Target, a NIL domain-containing protein from Zeaxanthinibacter (possibly one domain of it): MKVLAHVKDFSSISDKMKIQRNLSKIMNVRILDSDLHTQALTILCGNEFALEQAIRELDRIGLPATFQVLNGQKRSSERSPQPVI

Starting minibinder: SRADEEFDRAFERFLADFKKEYRRLKRKKKKGKLSKKEKKLLRAILAFARALNSAHMNYKIKEAFERLLKRYSKNRALIRSHKRFMELWRAD

This is the structural model for those sequences.
């Protein structure tokens, strides 16, 4: 399951390294992207337990986040993923 | 924690030395003055910079950069600060 995290205190390259260092230790968690300018972190979690561990770890290291699961949006009824304006 | 603070300081020192070496090599490149060793070093620095800016800092990238620094760099401060950063990373 792909998850977007908004990390409100994510403000430095050192914070990026801290996230990388600590989340890489969690089984079934992979960091897909992190963007310091948007304060966004995209992770791949193998299951709900892995997501809970990632949430707890971000809280522990002082970088709490709000989370949005992205895979649940694939069943949108509109079926037009990207109309060009 | 004390260990997290130590890691953060070591990384910041390494990052400062890394950026300084990148700027030095980039200026030499603009003047067409890079040696063969310096071209390889700059390539390694650019690859590691891309890894720092992405989320994909894996053990292969870290090990490759350490080897290339030891082989092609004469910048003792950068070699030392990178070594300290790697020591703290491995201790986890």
């Amino acid at each position: 399951m792909k998850v977007l995290a908004h990390v409100k205190d994510f403000s430095s390259i050192s914070d990026k390294m801290k996230i990388q260092r600590n989340l890489s230790k969690i089984m079934n968690v992979r960091i897909l992207d992190s963007d310091l300018h948007t304060q966004a972190l995209t992770i791949l979690c193998g299951n709900e337990f892995a997501l809970e561990q990632a949430i707890r770890e971000l809280d522990r290291i002082g970088l709490p986040a709000t989370f949005q699961v992205l895979n649940g949006q694939k069943r949108s009824s509109e079926r037009s993923p990207q109309p060009v304006i | 924690s004390r260990a997290d603070e130590e890691f953060d300081r070591a990384f910041e020192r390494f990052l400062a030395d890394f950026k300084k070496e990148y700027r030095r090599l980039k200026r030499k490149k603009k003047k067409g003055k890079l040696s063969k060793k310096e071209k390889k070093l700059l390539r390694a620095i650019l690859a590691f910079a891309r890894a720092l800016n992405s989320a994909h800092m894996n053990y292969k990238i870290k090990e490759a950069f350490e080897r290339l620094l030891k082989r092609y760099s004469k910048n003792r401060a950068l070699i030392r600060s990178h070594k300290r950063f790697m020591e703290l990373w491995r201790a986890d």

The site centered on a helical stretch of the target, where nonpolar Ile13 and Met17 lay among polar Ser14 and Gln20 and positively charged Lys16, Arg21 and Lys25. It extended to a strand carrying Ile31 and Asp33. All structures and effects on binding described here are computed predictions, not measurements.

## Leu15 to Tyr

Predicted binding improved with Leu15 to Tyr, in binder helix 1. Tyrosine kept leucine's contact with target Ile13 and added a hydrogen bond to the backbone of Val84 in the target's tail, against which binder Lys19, Tyr22 and Ala49 also settled. The larger aromatic side chain may have fitted this edge of the site better. This variant became the parent sequence.

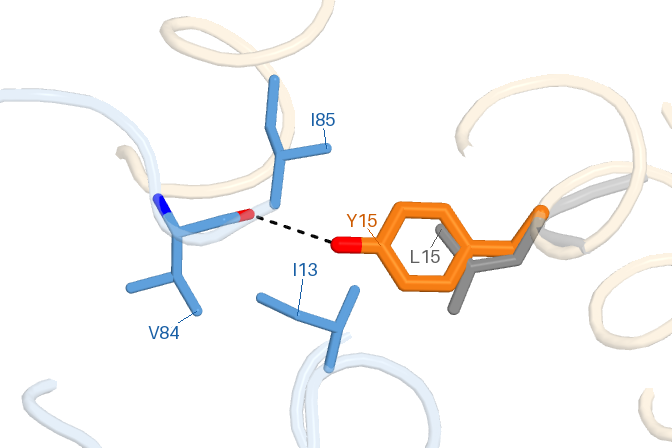
Leu15 (gray, overlaid on the new pose) to Tyr (orange), with target Ile13, Val84 and Ile85 in blue. The close-ups each come from a single predicted structure, whose polar contacts are dashed; only those that persist from model to model count as bonds in the text.

## Leu52 to Tyr

Given Leu52 to Tyr, in helix 2, the model expected greatly diminished binding. Leucine had rested against target Met17, whereas the variant could not be placed reliably. A bulky ring with a polar tip probably did not fit there, and leucine stayed.

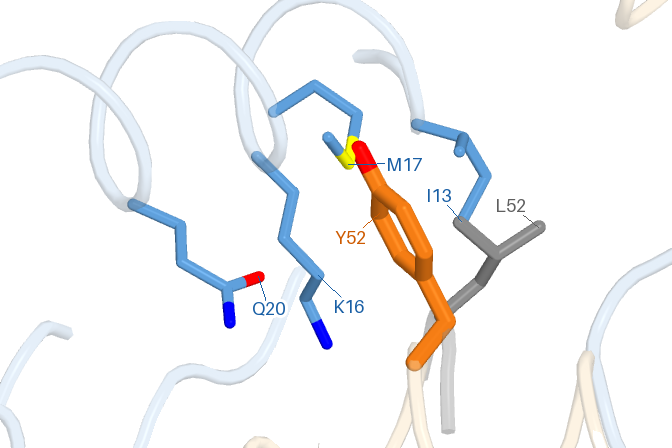
Leu52 to Tyr, overlaid on the parent's pose, with target Ile13, Lys16, Met17 and Gln20.

## Asp92 to Glu

The predicted outcome of Asp92 to Glu, at the binder's C-terminus, was a loss of binding. Aspartate formed salt bridges with target Arg21 and Lys25; glutamate touched both but paired only with Arg21. The extra methylene seemingly carried the charge out of position, and the mutation was dropped.

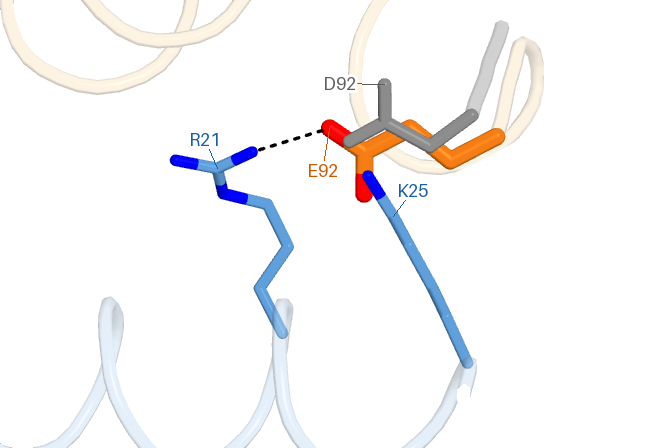
Asp92 to Glu, with target Arg21 and Lys25.

## Phe18 to Ser

Applied to the parent sequence, Phe18 to Ser in helix 1 was binding-neutral in the model. The ring had only grazed target Ile85, and serine made no lasting contact. Some contacts between binder helix 2 and the target's tail also went, apparently at little cost. The parent was kept.

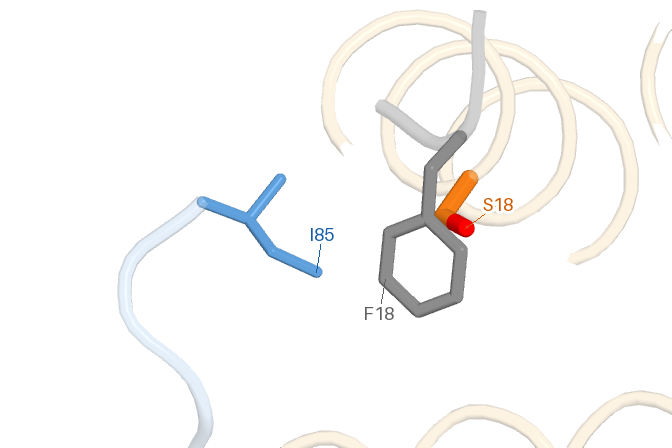
Phe18 to Ser, with target Ile85.

## Lys19 to Val

Lys19 to Val, in helix 1, was predicted to make the binder neither tighter nor looser. Valine gave up lysine's contact with target Ile85, and binder Tyr15 lost its hydrogen bond to target Val84. This suggested that the tail contacts were not the main benefit of Tyr15. Valine was not carried forward.

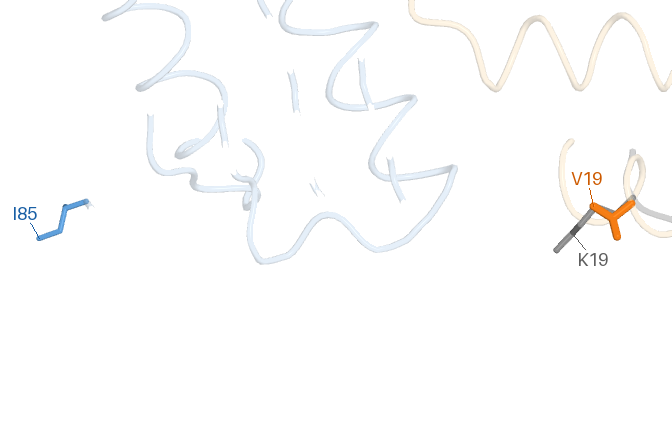
Lys19 to Val, with target Ile85.

## Ala3 to Leu

Our model estimated that Ala3 to Leu, early in helix 1, did not appreciably change binding. Either side chain only brushed target Arg21. Elsewhere, backbone hydrogen bonds to target Lys16 and Arg21 appeared while tail contacts disappeared. Alanine was retained.

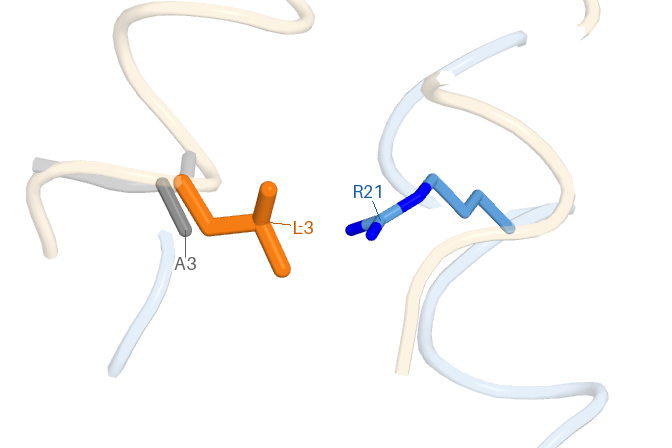
Ala3 to Leu, with target Arg21.

## Asp4 to Glu

Modelled binding worsened with Asp4 to Glu, in helix 1. Aspartate had bridged target Arg21 and Arg60. Glutamate kept only the Arg21 salt bridge and leaned on target Ile61, and the binder shifted. The shorter acid probably sat better between the arginines, and it remained in the parent.

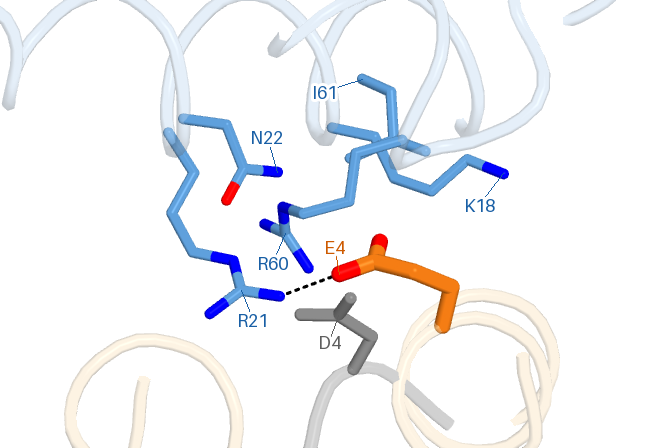
Asp4 to Glu, with target Arg21, Arg60 and Ile61.

## Asp4 to Phe

Given Asp4 to Phe, the model expected much weaker binding. It found no dependable placement for the variant, which was discarded. Phenylalanine could not replace the salt bridges to target Arg21 and Arg60, and presumably added unwelcome bulk to a charged patch.

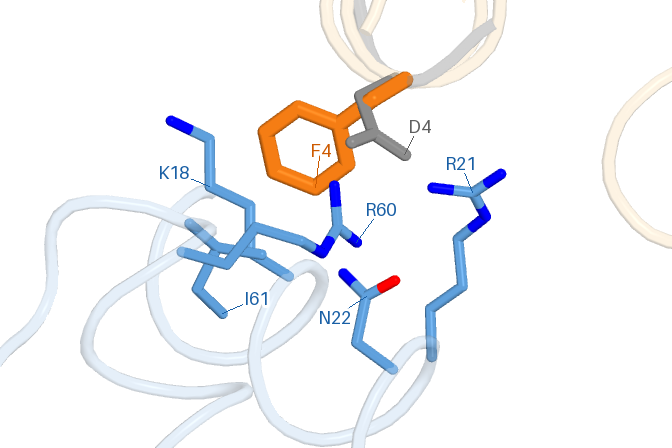
Asp4 to Phe, overlaid on the parent's pose, with target Lys18, Arg21 and Arg60.

## Met57 to Lys

The computed outcome of Met57 to Lys, in the loop after helix 2, was a large gain in binding. Methionine had only skimmed target Met17, and lysine did no more at Gln20, so their own contacts did not explain it. Elsewhere, binder Leu52 gained packing against target Ile13 and a backbone hydrogen bond to Lys16, while other contacts came and went. The effect may have been indirect, through how the binder was seated. This variant became the parent sequence.

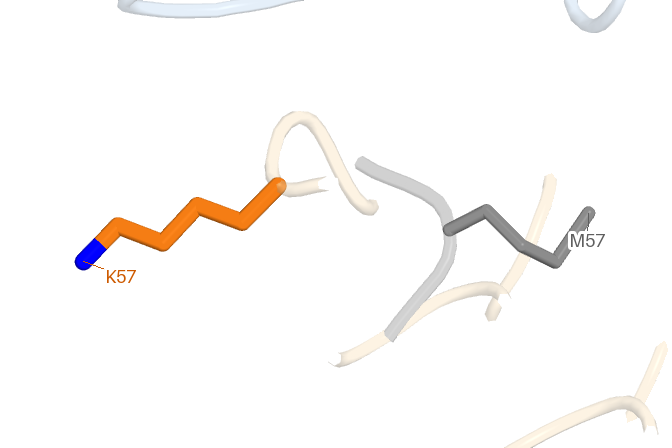
Met57 to Lys, with the old binder overlaid on the new pose and no target residue near enough to draw.

## Asp4 to Gln

Applied to the new parent, Asp4 to Gln strongly disfavored predicted binding. A hydrogen bond to target Asn22 replaced the salt bridges to Arg21 and Arg60, and binder Phe7 and Phe11 lost contact with target Met17 and Ile13, respectively. Together with the glutamate and phenylalanine variants, this implied a need for both negative charge and short reach. Aspartate stayed.

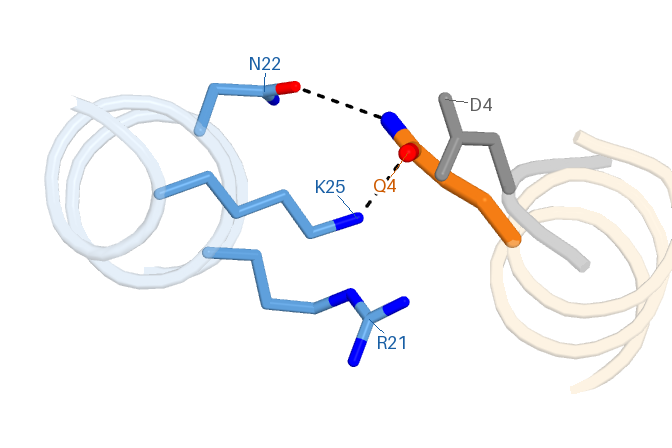
Asp4 to Gln, with the old binder overlaid on the new pose beside target Arg21, Asn22 and Lys25.

## Phe7 to Met

Phe7 to Met, in helix 1, was predicted to make a much looser binder. The ring had lain against target Met17 and Arg21, whereas methionine scarcely reached Arg21. A flexible chain apparently could not stand in for a broad, flat face, and the mutation was dropped.

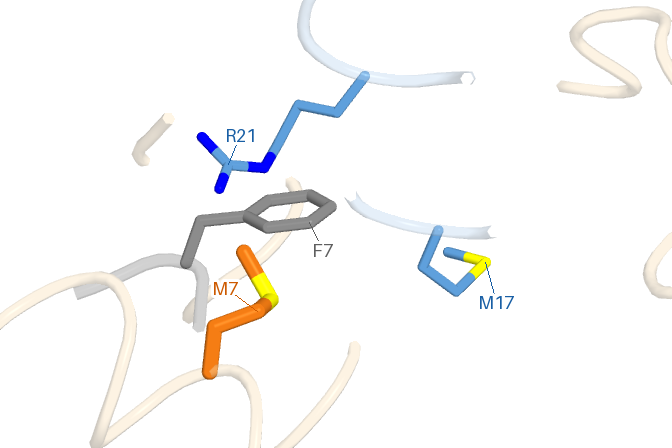
Phe7 to Met, with target Met17 and Arg21.

## Asn53 to Leu

Our model estimated that Asn53 to Leu, in helix 2, diminished binding. Leucine kept the backbone hydrogen bond to target Lys16 and reached Ile13, but lost asparagine's contacts with target Pro83 and Val84, including a hydrogen bond. A polar residue may have suited this spot better, though tail contacts had been lost harmlessly before. Asparagine was retained.

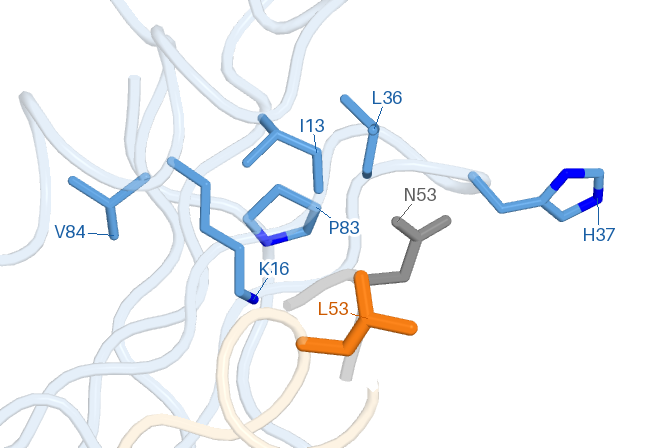
Asn53 to Leu, with target Ile13, Lys16, Pro83 and Val84.

## Tyr15 to Ile

Predicted binding worsened sharply with Tyr15 to Ile. In this parent, tyrosine covered target Ile13 and Ser14; the variant had no reliable pose and was set aside. Since leucine had also fared worse than tyrosine, hydrophobicity alone seemed insufficient here, and isoleucine's branching near the backbone may have fitted poorly.

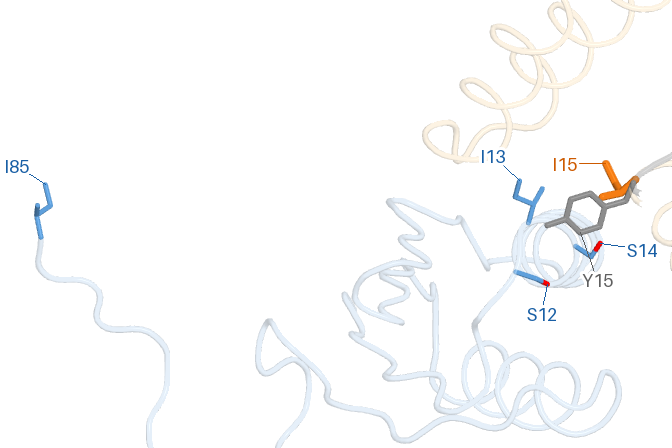
Tyr15 to Ile, with target Ser12, Ile13, Ser14 and Ile85.

## Phe7 to Leu

Given Phe7 to Leu, the model expected severely diminished binding. Without the ring against target Met17 and Arg21, it could not settle on a bound arrangement. As with methionine, a nonpolar substitute was not enough, which pointed to aromatic shape. Phenylalanine stayed.

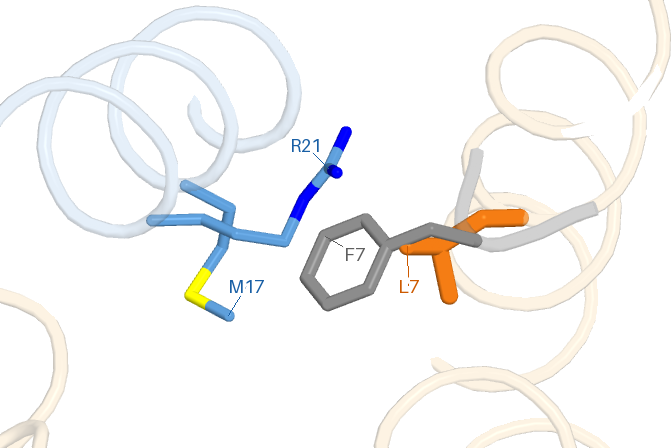
Phe7 to Leu, with target Met17 and Arg21.

## Ser54 to Gly and Ala55 to Ser

The predicted outcome of Ser54 to Gly with Ala55 to Ser, where helix 2 ran into the loop, was a gain in binding. The contacts offered no clear reason: position 54 still only brushed target Lys16, and position 55 kept its backbone hydrogen bond to that residue. Glycine can ease the turn out of a helix, but neither mutation was tried alone, so neither could be credited. Both entered the parent sequence.

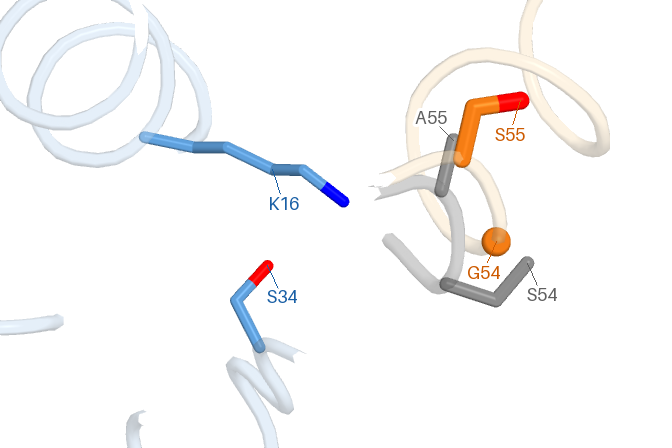
Ser54 to Gly and Ala55 to Ser, with target Lys16 and Ser34.

## Gly54 to Glu and Asp92 to Lys

Applied together to the parent, Gly54 to Glu and Asp92 to Lys strongly disfavored modelled binding. Glu54 hardly met the target, while Lys92 put a positive charge beside target Arg21 and Lys25, where aspartate had made salt bridges. Contacts along binder helix 1 also rearranged. Repulsion was a plausible cause, although losing the glycine could have contributed. Neither mutation was kept.

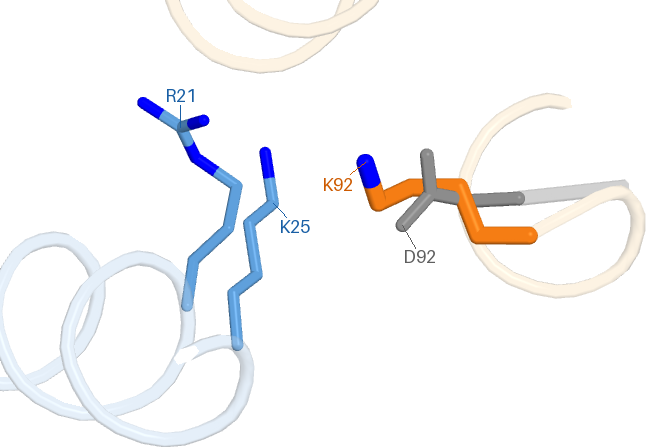
Asp92 to Lys, with the old binder overlaid on the new pose beside target Arg21 and Lys25.

## Asn58 to His

Asn58 to His, in helix 3, was expected to make the binder far looser. Asparagine had hydrogen-bonded to target Ser24 and to both the backbone and side chain of Gln20; histidine merely rested against Ser24. The ring probably could not reproduce the small amide's bonding geometry, and the parent stood.

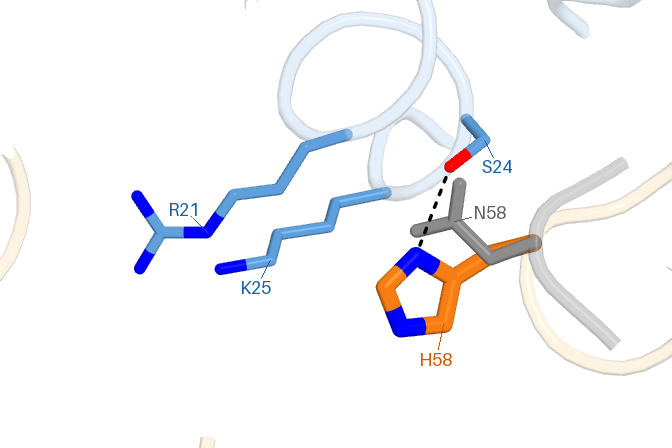
Asn58 to His, with the old binder overlaid on the new pose beside target Arg21, Ser24 and Lys25.

## Trp89 to Asn

Our model estimated that Trp89 to Asn, in helix 4, greatly diminished binding. Tryptophan had covered target Met17, and no trustworthy pose emerged without it. A small polar side chain presumably left a gap in the packing around that methionine. Tryptophan stayed.

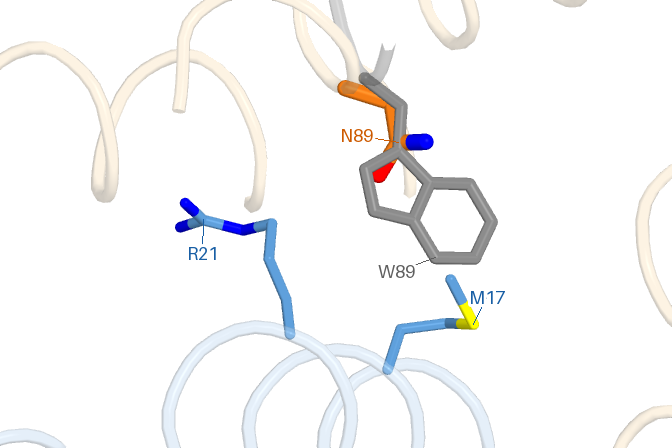
Trp89 to Asn, with target Met17 and Arg21.

## The resulting design

The best design combined Leu15 to Tyr, Ser54 to Gly, Ala55 to Ser and Met57 to Lys. Its interface was modelled with confidence, and its predicted binding was far better than that of the starting design.

Final sequence: SRADEEFDRAFERFYADFKKEYRRLKRKKKKGKLSKKEKKLLRAILAFARALNGSHKNYKIKEAFERLLKRYSKNRALIRSHKRFMELWRAD

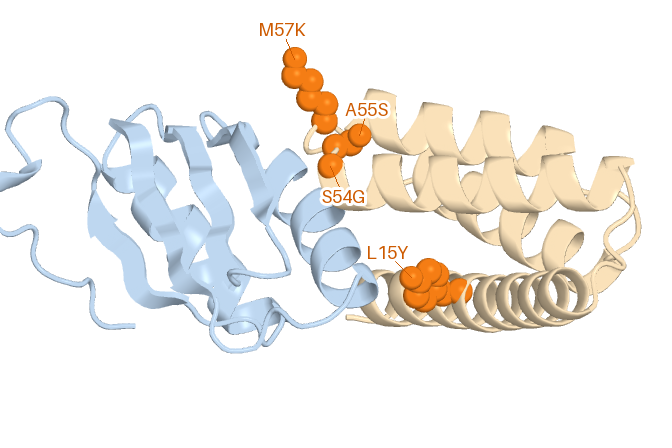
The final complex, with the target in pale blue, the binder in pale orange and side chains that differ from the start as orange spheres.

The predictions favored a largely aromatic cover for target Ile13 and Met17: binder Phe7, Tyr15 and Trp89, with leucine rather than tyrosine at 52. Binder Phe11 and Phe85 joined this patch and His56 met the target's strand, but these were never varied. Around that center, the model preferred short acids at binder positions 4 and 92, facing target Arg21, Lys25 and Arg60, and asparagine at 53 and 58, the latter bonding to target Gln20 and Ser24. In and beside the binder's loop, it favored Lys57 and the Gly54–Ser55 pair, for reasons the contacts left open.

Mutations at binder positions 3, 18 and 19 made little predicted difference, and contacts with the target's tail appeared dispensable. The predictions argued against lengthening either acid, removing the charge at 4, replacing the central rings with nonaromatic side chains, enlarging 52 or 58 and, probably, placing a positive charge beside target Arg21 and Lys25.